# Designing a nanobody against a TlpA family disulfide reductase

The target is a bacterial TlpA family protein disulfide reductase: MSLRSWTAALIVGFALSSPALAADKASDFTLRDLAGQEVRLAEQAGKVVVLSFWATWCGPCKEEMPHLSKMYNEKKAAGLVVLSISTDDARSASKVKPFIEKMGYTFPVLLDRESTVIGAYNPSKTLPFTVIVDRQGNIAHVASGYNPGDEVAIAQKVDALLAL

The starting nanobody is: QVQLVESGGGLVQAGGSLRLSCAASGSTSRILNTGWYRQAPGKERELVAAIDIKDGSTYYADSVKGRFTISRDNAKNTVYLQMNSLKPEDTAVYYCAALLRGKFPLYWGQGTQVTVSS

Predicted structure:
Amino acid sequence: MSLRSWTAALIVGFALSSPALAADKASDFTLRDLAGQEVRLAEQAGKVVVLSFWATWCGPCKEEMPHLSKMYNEKKAAGLVVLSISTDDARSASKVKPFIEKMGYTFPVLLDRESTVIGAYNPSKTLPFTVIVDRQGNIAHVASGYNPGDEVAIAQKVDALLAL
Amino acid sequence: QVQLVESGGGLVQAGGSLRLSCAASGSTSRILNTGWYRQAPGKERELVAAIDIKDGSTYYADSVKGRFTISRDNAKNTVYLQMNSLKPEDTAVYYCAALLRGKFPLYWGQGTQVTVSS
Repeated sequence: MSLRSWTAALIVGFALSSPALAADKASDFTLRDLAGQEVRLAEQAGKVVVLSFWATWCGPCKEEMPHLSKMYNEKKAAGLVVLSISTDDARSASKVKPFIEKMGYTFPVLLDRESTVIGAYNPSKTLPFTVIVDRQGNIAHVASGYNPGDEVAIAQKVDALLAL
Repeated sequence: QVQLVESGGGLVQAGGSLRLSCAASGSTSRILNTGWYRQAPGKERELVAAIDIKDGSTYYADSVKGRFTISRDNAKNTVYLQMNSLKPEDTAVYYCAALLRGKFPLYWGQGTQVTVSS
């Protein structure tokens, strides 16, 4: 009785693995606010953080800021923080505080006088530049430039992250 | 550790009112804010209202402004959601959640059902 051995062809089962979403951790930093108090990004853990890079000479930045102020005031009770980061250097840094006071903005304003922090997030250092950091400290959204109406997409992303 | 217990849900006719309670126990001094979230079947969870425990500032979703009021009683470690002029589209499971200083994820309650009949 001759048994033919069937050489079973090696069928490598291809398991369809879903691509894991890559999590980009926001680079930590410590900057001083307008009162000289240190503010550290890592200490905002659990909050949704909007990093808003601007300068006093940046027209489009100043067009965006009232919308960020409204969003901050409406949503800070839900765990939103807006870290407004001025990239004004020694020539213009003294203009930051008077501008903030004139406009009545209440979000934290931090000073990146050497542009080190913006350089870590955006090497070209173009303004405005906006980063949304989720409650886990991961980058969830990046926006470069500002046109009127762009704030709607920012607010929608913030709302989605606050619901998590 | 913080525990959150919701109560006050139920069945109500359209136009009616309910008051939800979120009682916190444990390390409650670390709570920075408390929010009410809701999730209807087949929909994503949404933030409905929130209150900062220290300064009392509030947030409301546009869909509930003028109808819902969030409030707190810090002596009882309890946050309330007064829901007036209820609509069928307010039907959902309502959850409270707390943000603790330096902590993630949020601390969640188990939820309470709100059903608004036509």

Residues are numbered sequentially along each chain, without an antibody numbering scheme. All structures and binding outcomes here are computed, not measured.

The site spans the target's helical stretch E74–A78, the loops around G46 and R135, and the C-terminus. Initially, binder L47, A50 and Y59 gather around target A78, while binder N33 and Y37 hydrogen-bond to the backbones of target A77 and L162, respectively. In CDR3, L99 meets target G46, and F104 and L106 meet target R135.

Each variant is built on, and compared with, the best design so far: the incumbent.

## 1. R101K/K103E

Does R101K/K103E compromise predicted binding relative to the starting design? No, it is an improvement, and becomes the incumbent. In CDR3, position 101 has no stable target contact either way, and 103 only grazes target A45 and G46. The contacts leave the gain unexplained, although less positive charge may suit a site bearing lysines and an arginine.

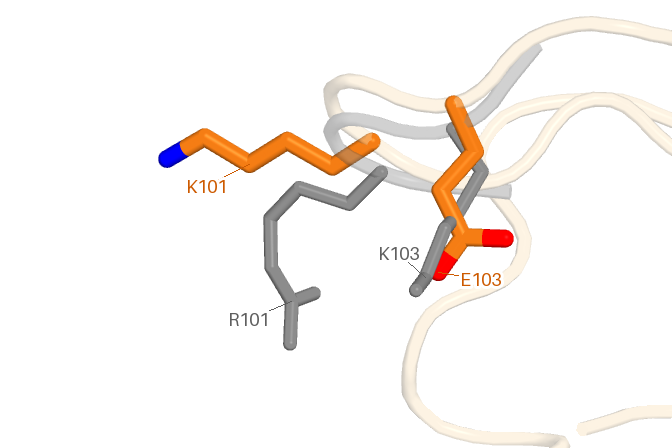
R101K/K103E, with no target residue close enough to draw; close-ups show old side chains in gray, new ones in orange and target residues in blue. Each close-up shows one of several predicted models, with close polar atoms joined by dashes; only those that persist from model to model count as bonds in the text.

## 2. S57M/L99D

What is the expected binding outcome of S57M/L99D? Probably much diminished binding. In the incumbent, CDR2's S57 brushes target K76 and A77, and L99 rests against target G46. The variant cannot be placed reliably. Aspartate may be costly to bury where leucine sits, but the larger methionine could also be responsible.

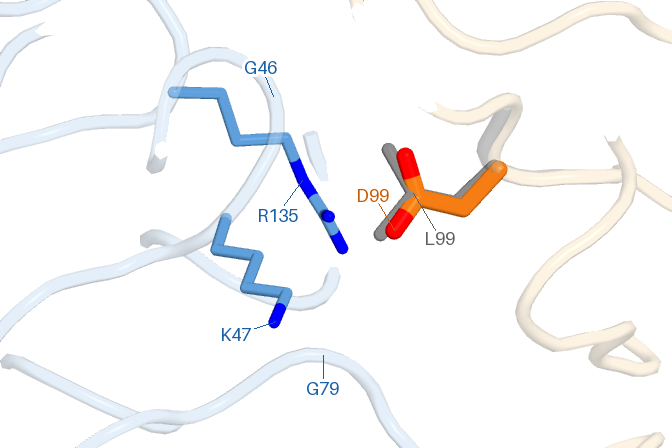
L99D overlaid on the earlier pose, with target G46, K47, G79 and R135.

## 3. Y59H/L99H

Is Y59H/L99H predicted to improve binding? No, it makes binding far worse, and the pose becomes uncertain. CDR2's Y59 normally lies against target K75 and A78, and L99 against target G46. Smaller than tyrosine and more polar than leucine, histidine may be a poor substitute at either position.

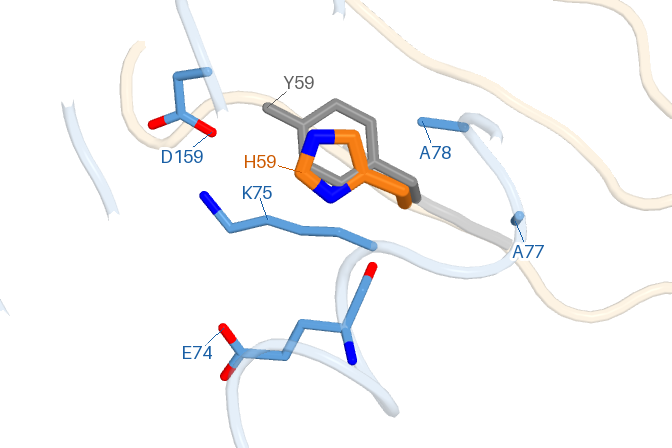
Y59H beside target E74, K75, A77, A78 and D159.

## 4. L99R/F104R

Is L99R/F104R a stronger or weaker predicted binder than the incumbent? Much weaker, with no dependable binding arrangement. Both mutations replace hydrophobic contacts: L99 with target G46, and F104 with target R135 and Q136. Added positive charge near target K47 and R135 could be unfavorable, but this pair cannot show which arginine matters.

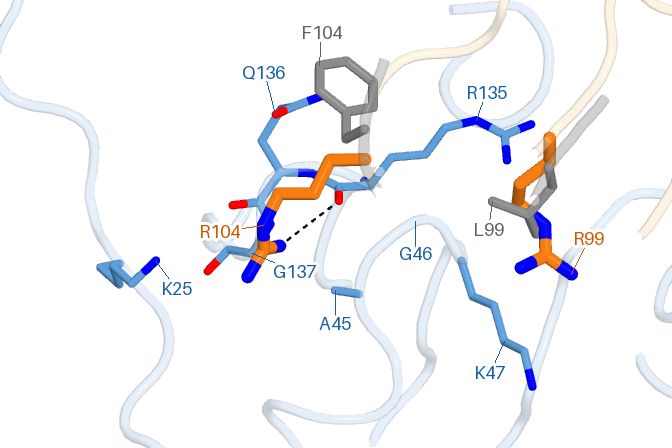
L99R/F104R with target residues including G46, K47, R135 and Q136.

## 5. N33V/D52V

If the binder carried N33V/D52V, would its modelled binding get stronger? No, it would weaken sharply, leaving no clear pose. In the incumbent, CDR1's N33 skims target A77–G79 and CDR2's D52 sits against target A77. Valine's side chain cannot hydrogen-bond, so exposed backbone at this helix end may need a polar neighbor.

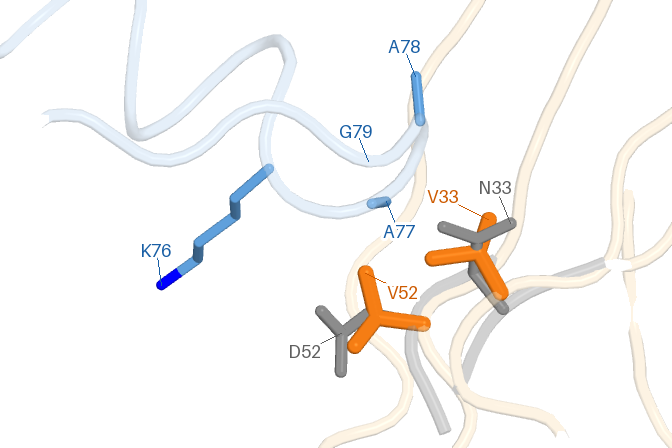
N33V/D52V overlaid on the earlier pose, with target K76, A77, A78 and G79.

## 6. P105N

Does P105N compromise predicted binding? No, it improves on the incumbent and replaces it. CDR3's P105 has no lasting target contact, whereas N105 hydrogen-bonds to target Q136, as the backbone of binder F104 now does too. Asparagine's amide suits a glutamine partner, and removing proline may let the loop adjust. These gains apparently outweigh a lost salt bridge between binder D55 and target K76.

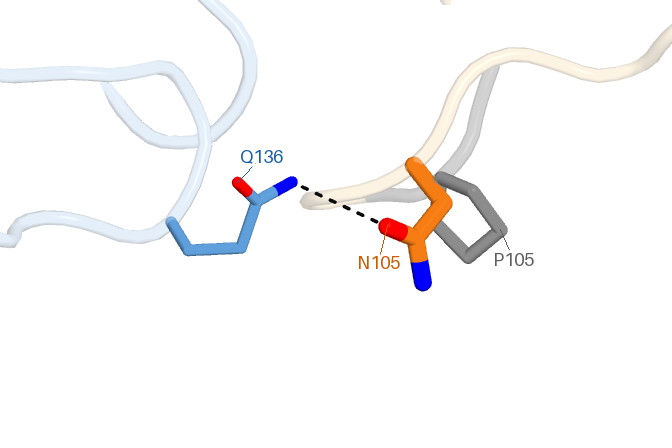
P105N beside target Q136.

## 7. S57R/F104Y

What is the expected binding outcome of S57R/F104Y? Probably far weaker binding. S57 lightly touches target A77, while F104 now leans on target A45 and Q136. The variant has no trustworthy pose. Arginine adds bulk and charge near the target's K75 and K76, and tyrosine adds a hydroxyl; either might be hard to accommodate.

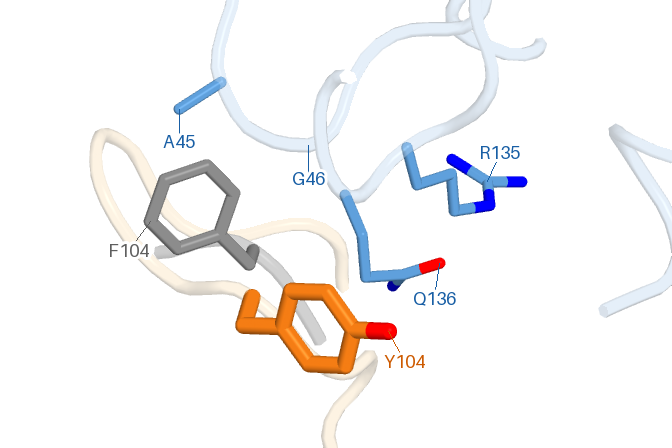
F104Y overlaid on the earlier pose, with target A45, G46, R135 and Q136.

## 8. A50E/T58S

Is A50E/T58S predicted to improve binding? No, it is far worse, and its placement is unresolved. In CDR2, A50 fits against target A78, while T58 only brushes target E74 and A77. Forcing a long, charged glutamate into an alanine-to-alanine contact seems the likelier problem, though neither mutation is tested alone.

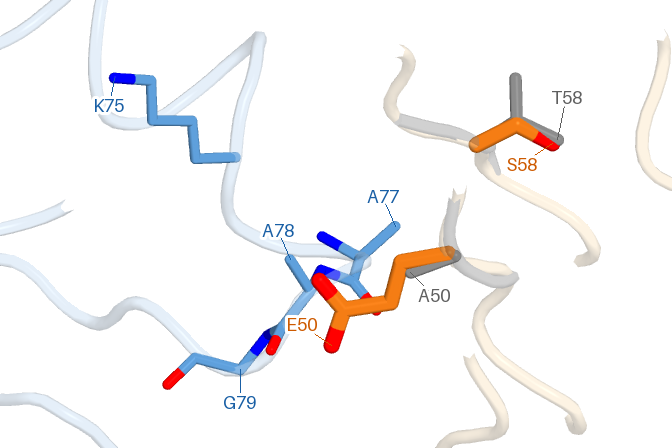
A50E/T58S overlaid on the earlier pose, with target K75, A77, A78 and G79.

## 9. L100V

Is L100V a stronger or weaker predicted binder? Neither: it is about on par, so the incumbent stays. Neither leucine nor valine at this CDR3 position holds a contact with the target, which plausibly explains why shortening the side chain matters little.

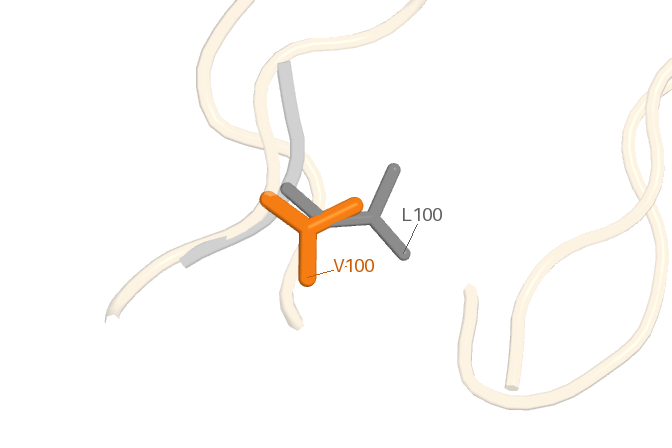
L100V, with no target residue close enough to draw.

## 10. F104N

If the binder carried F104N, would its modelled binding get stronger? No, it would stay about the same, and F104 is retained. Like phenylalanine, asparagine contacts target A45 and Q136, and the backbone hydrogen bond to Q136 survives. An aromatic ring therefore seems dispensable here.

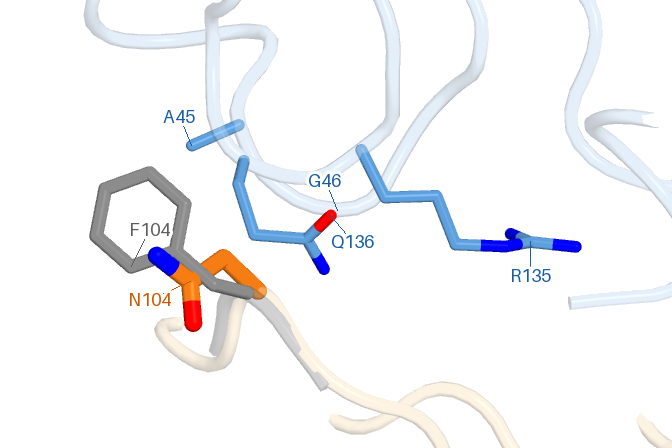
F104N with target A45, G46, R135 and Q136.

## 11. D52Y/Y59D

Does D52Y/Y59D compromise predicted binding? Yes, severely, and no convincing pose emerges. D52 now makes only slight contact with target A77, while Y59 covers target K75 and A78. Tyrosine may crowd position 52, and aspartate at 59 gives up a broad ring that can lie along lysine's hydrocarbon stem.

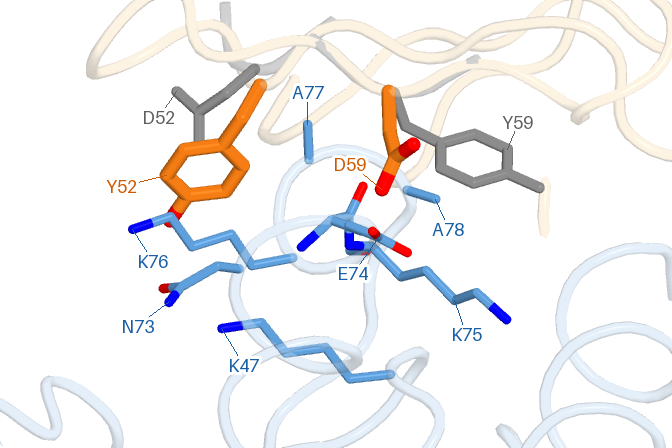
D52Y/Y59D overlaid on the earlier pose, with target residues including K75, A77 and A78.

## 12. L106I

What is the expected binding outcome of L106I? Probably diminished binding, so leucine stays. Both side chains rest against target R135, and the variant even gains a hydrogen bond from binder Y37 to R135. The contacts do not explain the decline; isoleucine's branching nearer the backbone may fit CDR3 less well.

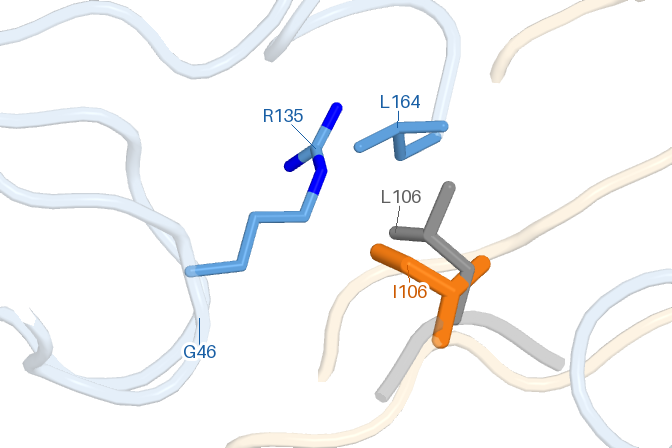
L106I with target G46, R135 and L164.

## 13. Y59D/E103D

Is Y59D/E103D predicted to improve binding? No, it makes binding far worse, with an unreliable pose. The incumbent's E103 forms a backbone-to-backbone hydrogen bond with target G46, which aspartate could in principle keep. Suspicion falls more on removing Y59's ring from target K75 and A78, since every variant lacking it has fared badly, albeit always with a second mutation.

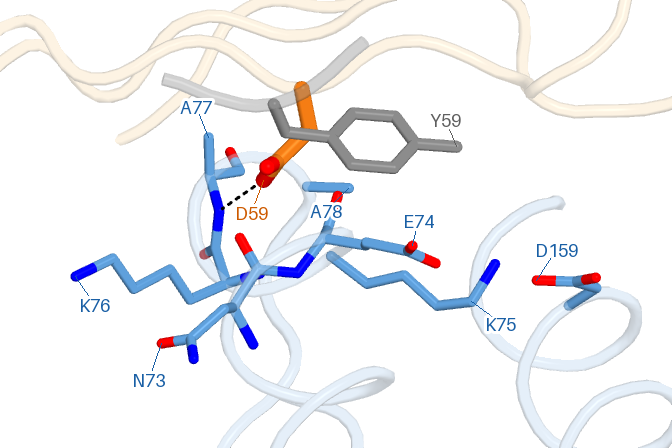
Y59D with target residues including E74, K75, A78 and D159.

## 14. N33K/T58W

Is N33K/T58W a stronger or weaker predicted binder? Much weaker, and it finds no well-defined position on the target. N33 lies at the edge of target A77–G79, and T58 grazes target E74 and A77. Both replacements are larger, so light contact may not mean spare room.

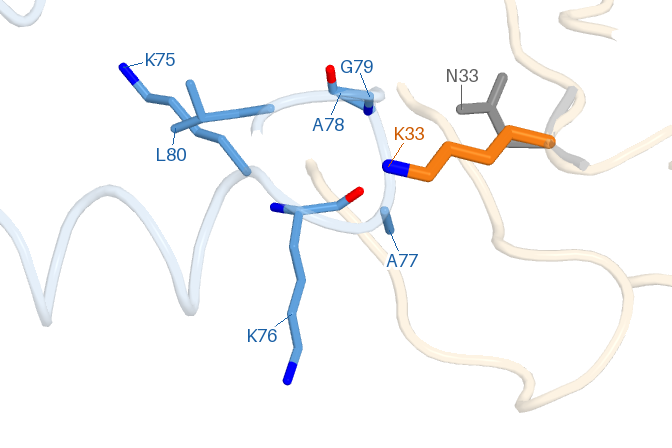
N33K overlaid on the earlier pose, with target K75 through L80.

## 15. T34I/F104R

If the binder carried T34I/F104R, would its modelled binding get stronger? Yes, and this variant becomes the incumbent. R104 preserves phenylalanine's contacts with target A45 and Q136, including the backbone hydrogen bond, while its side chain donates hydrogen bonds to the backbone of target R135 and Q136. Binder N33 also gains a hydrogen bond to target A78's backbone.

CDR1's position 34 makes no stable target contact before or after, but isoleucine could help indirectly, so the credit cannot be assigned. Arginine's fit at 104 points to L99R as the likelier problem in variant 4, although the background differs.

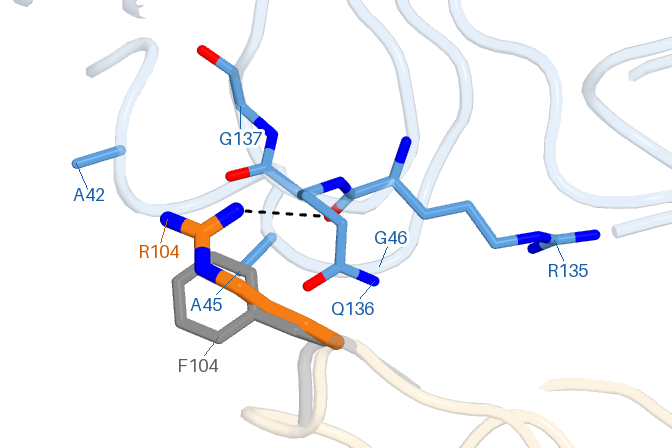
F104R with target residues including A45, R135 and Q136.

## What this target wants from a binder

The best design carries T34I/R101K/K103E/F104R/P105N: QVQLVESGGGLVQAGGSLRLSCAASGSTSRILNIGWYRQAPGKERELVAAIDIKDGSTYYADSVKGRFTISRDNAKNTVYLQMNSLKPEDTAVYYCAALLKGERNLYWGQGTQVTVSS

Its predicted binding is far better than the starting design's, and its interface is modelled with confidence.

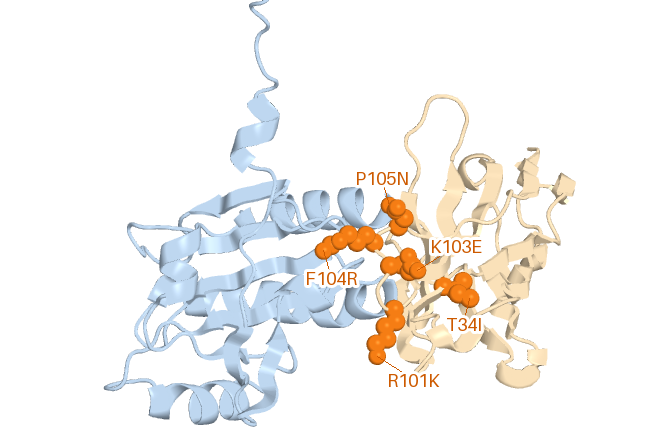
The final complex, with the target pale blue, the binder pale orange and side chains that differ from the start as orange spheres.

Around target A78, the predictions favor a close hydrophobic fit from binder L47, a small A50 and an aromatic Y59 that also covers target K75. Compact polar residues complete this patch: N33 hydrogen-bonds to the backbone of target A77 and A78, and D52 adjoins A77. Framework Y37 and R45 hold target A163 through packing and a hydrogen bond to its backbone, respectively.

In CDR3, the predictions favor leucines at 99 and 106, against target G46 and R135, and hydrogen-bonding side chains near target Q136. N105 is the only gain isolated by a single mutation. Position 104 needs no ring, and arginine there can reach the target's backbone.

Avoid isoleucine at 106, and be wary of polar or charged residues at 99, losing the tyrosine at 59, and added bulk at 33, 50, 52, 57 or 58. Apart from L106I, these cautions are inferred from paired mutations.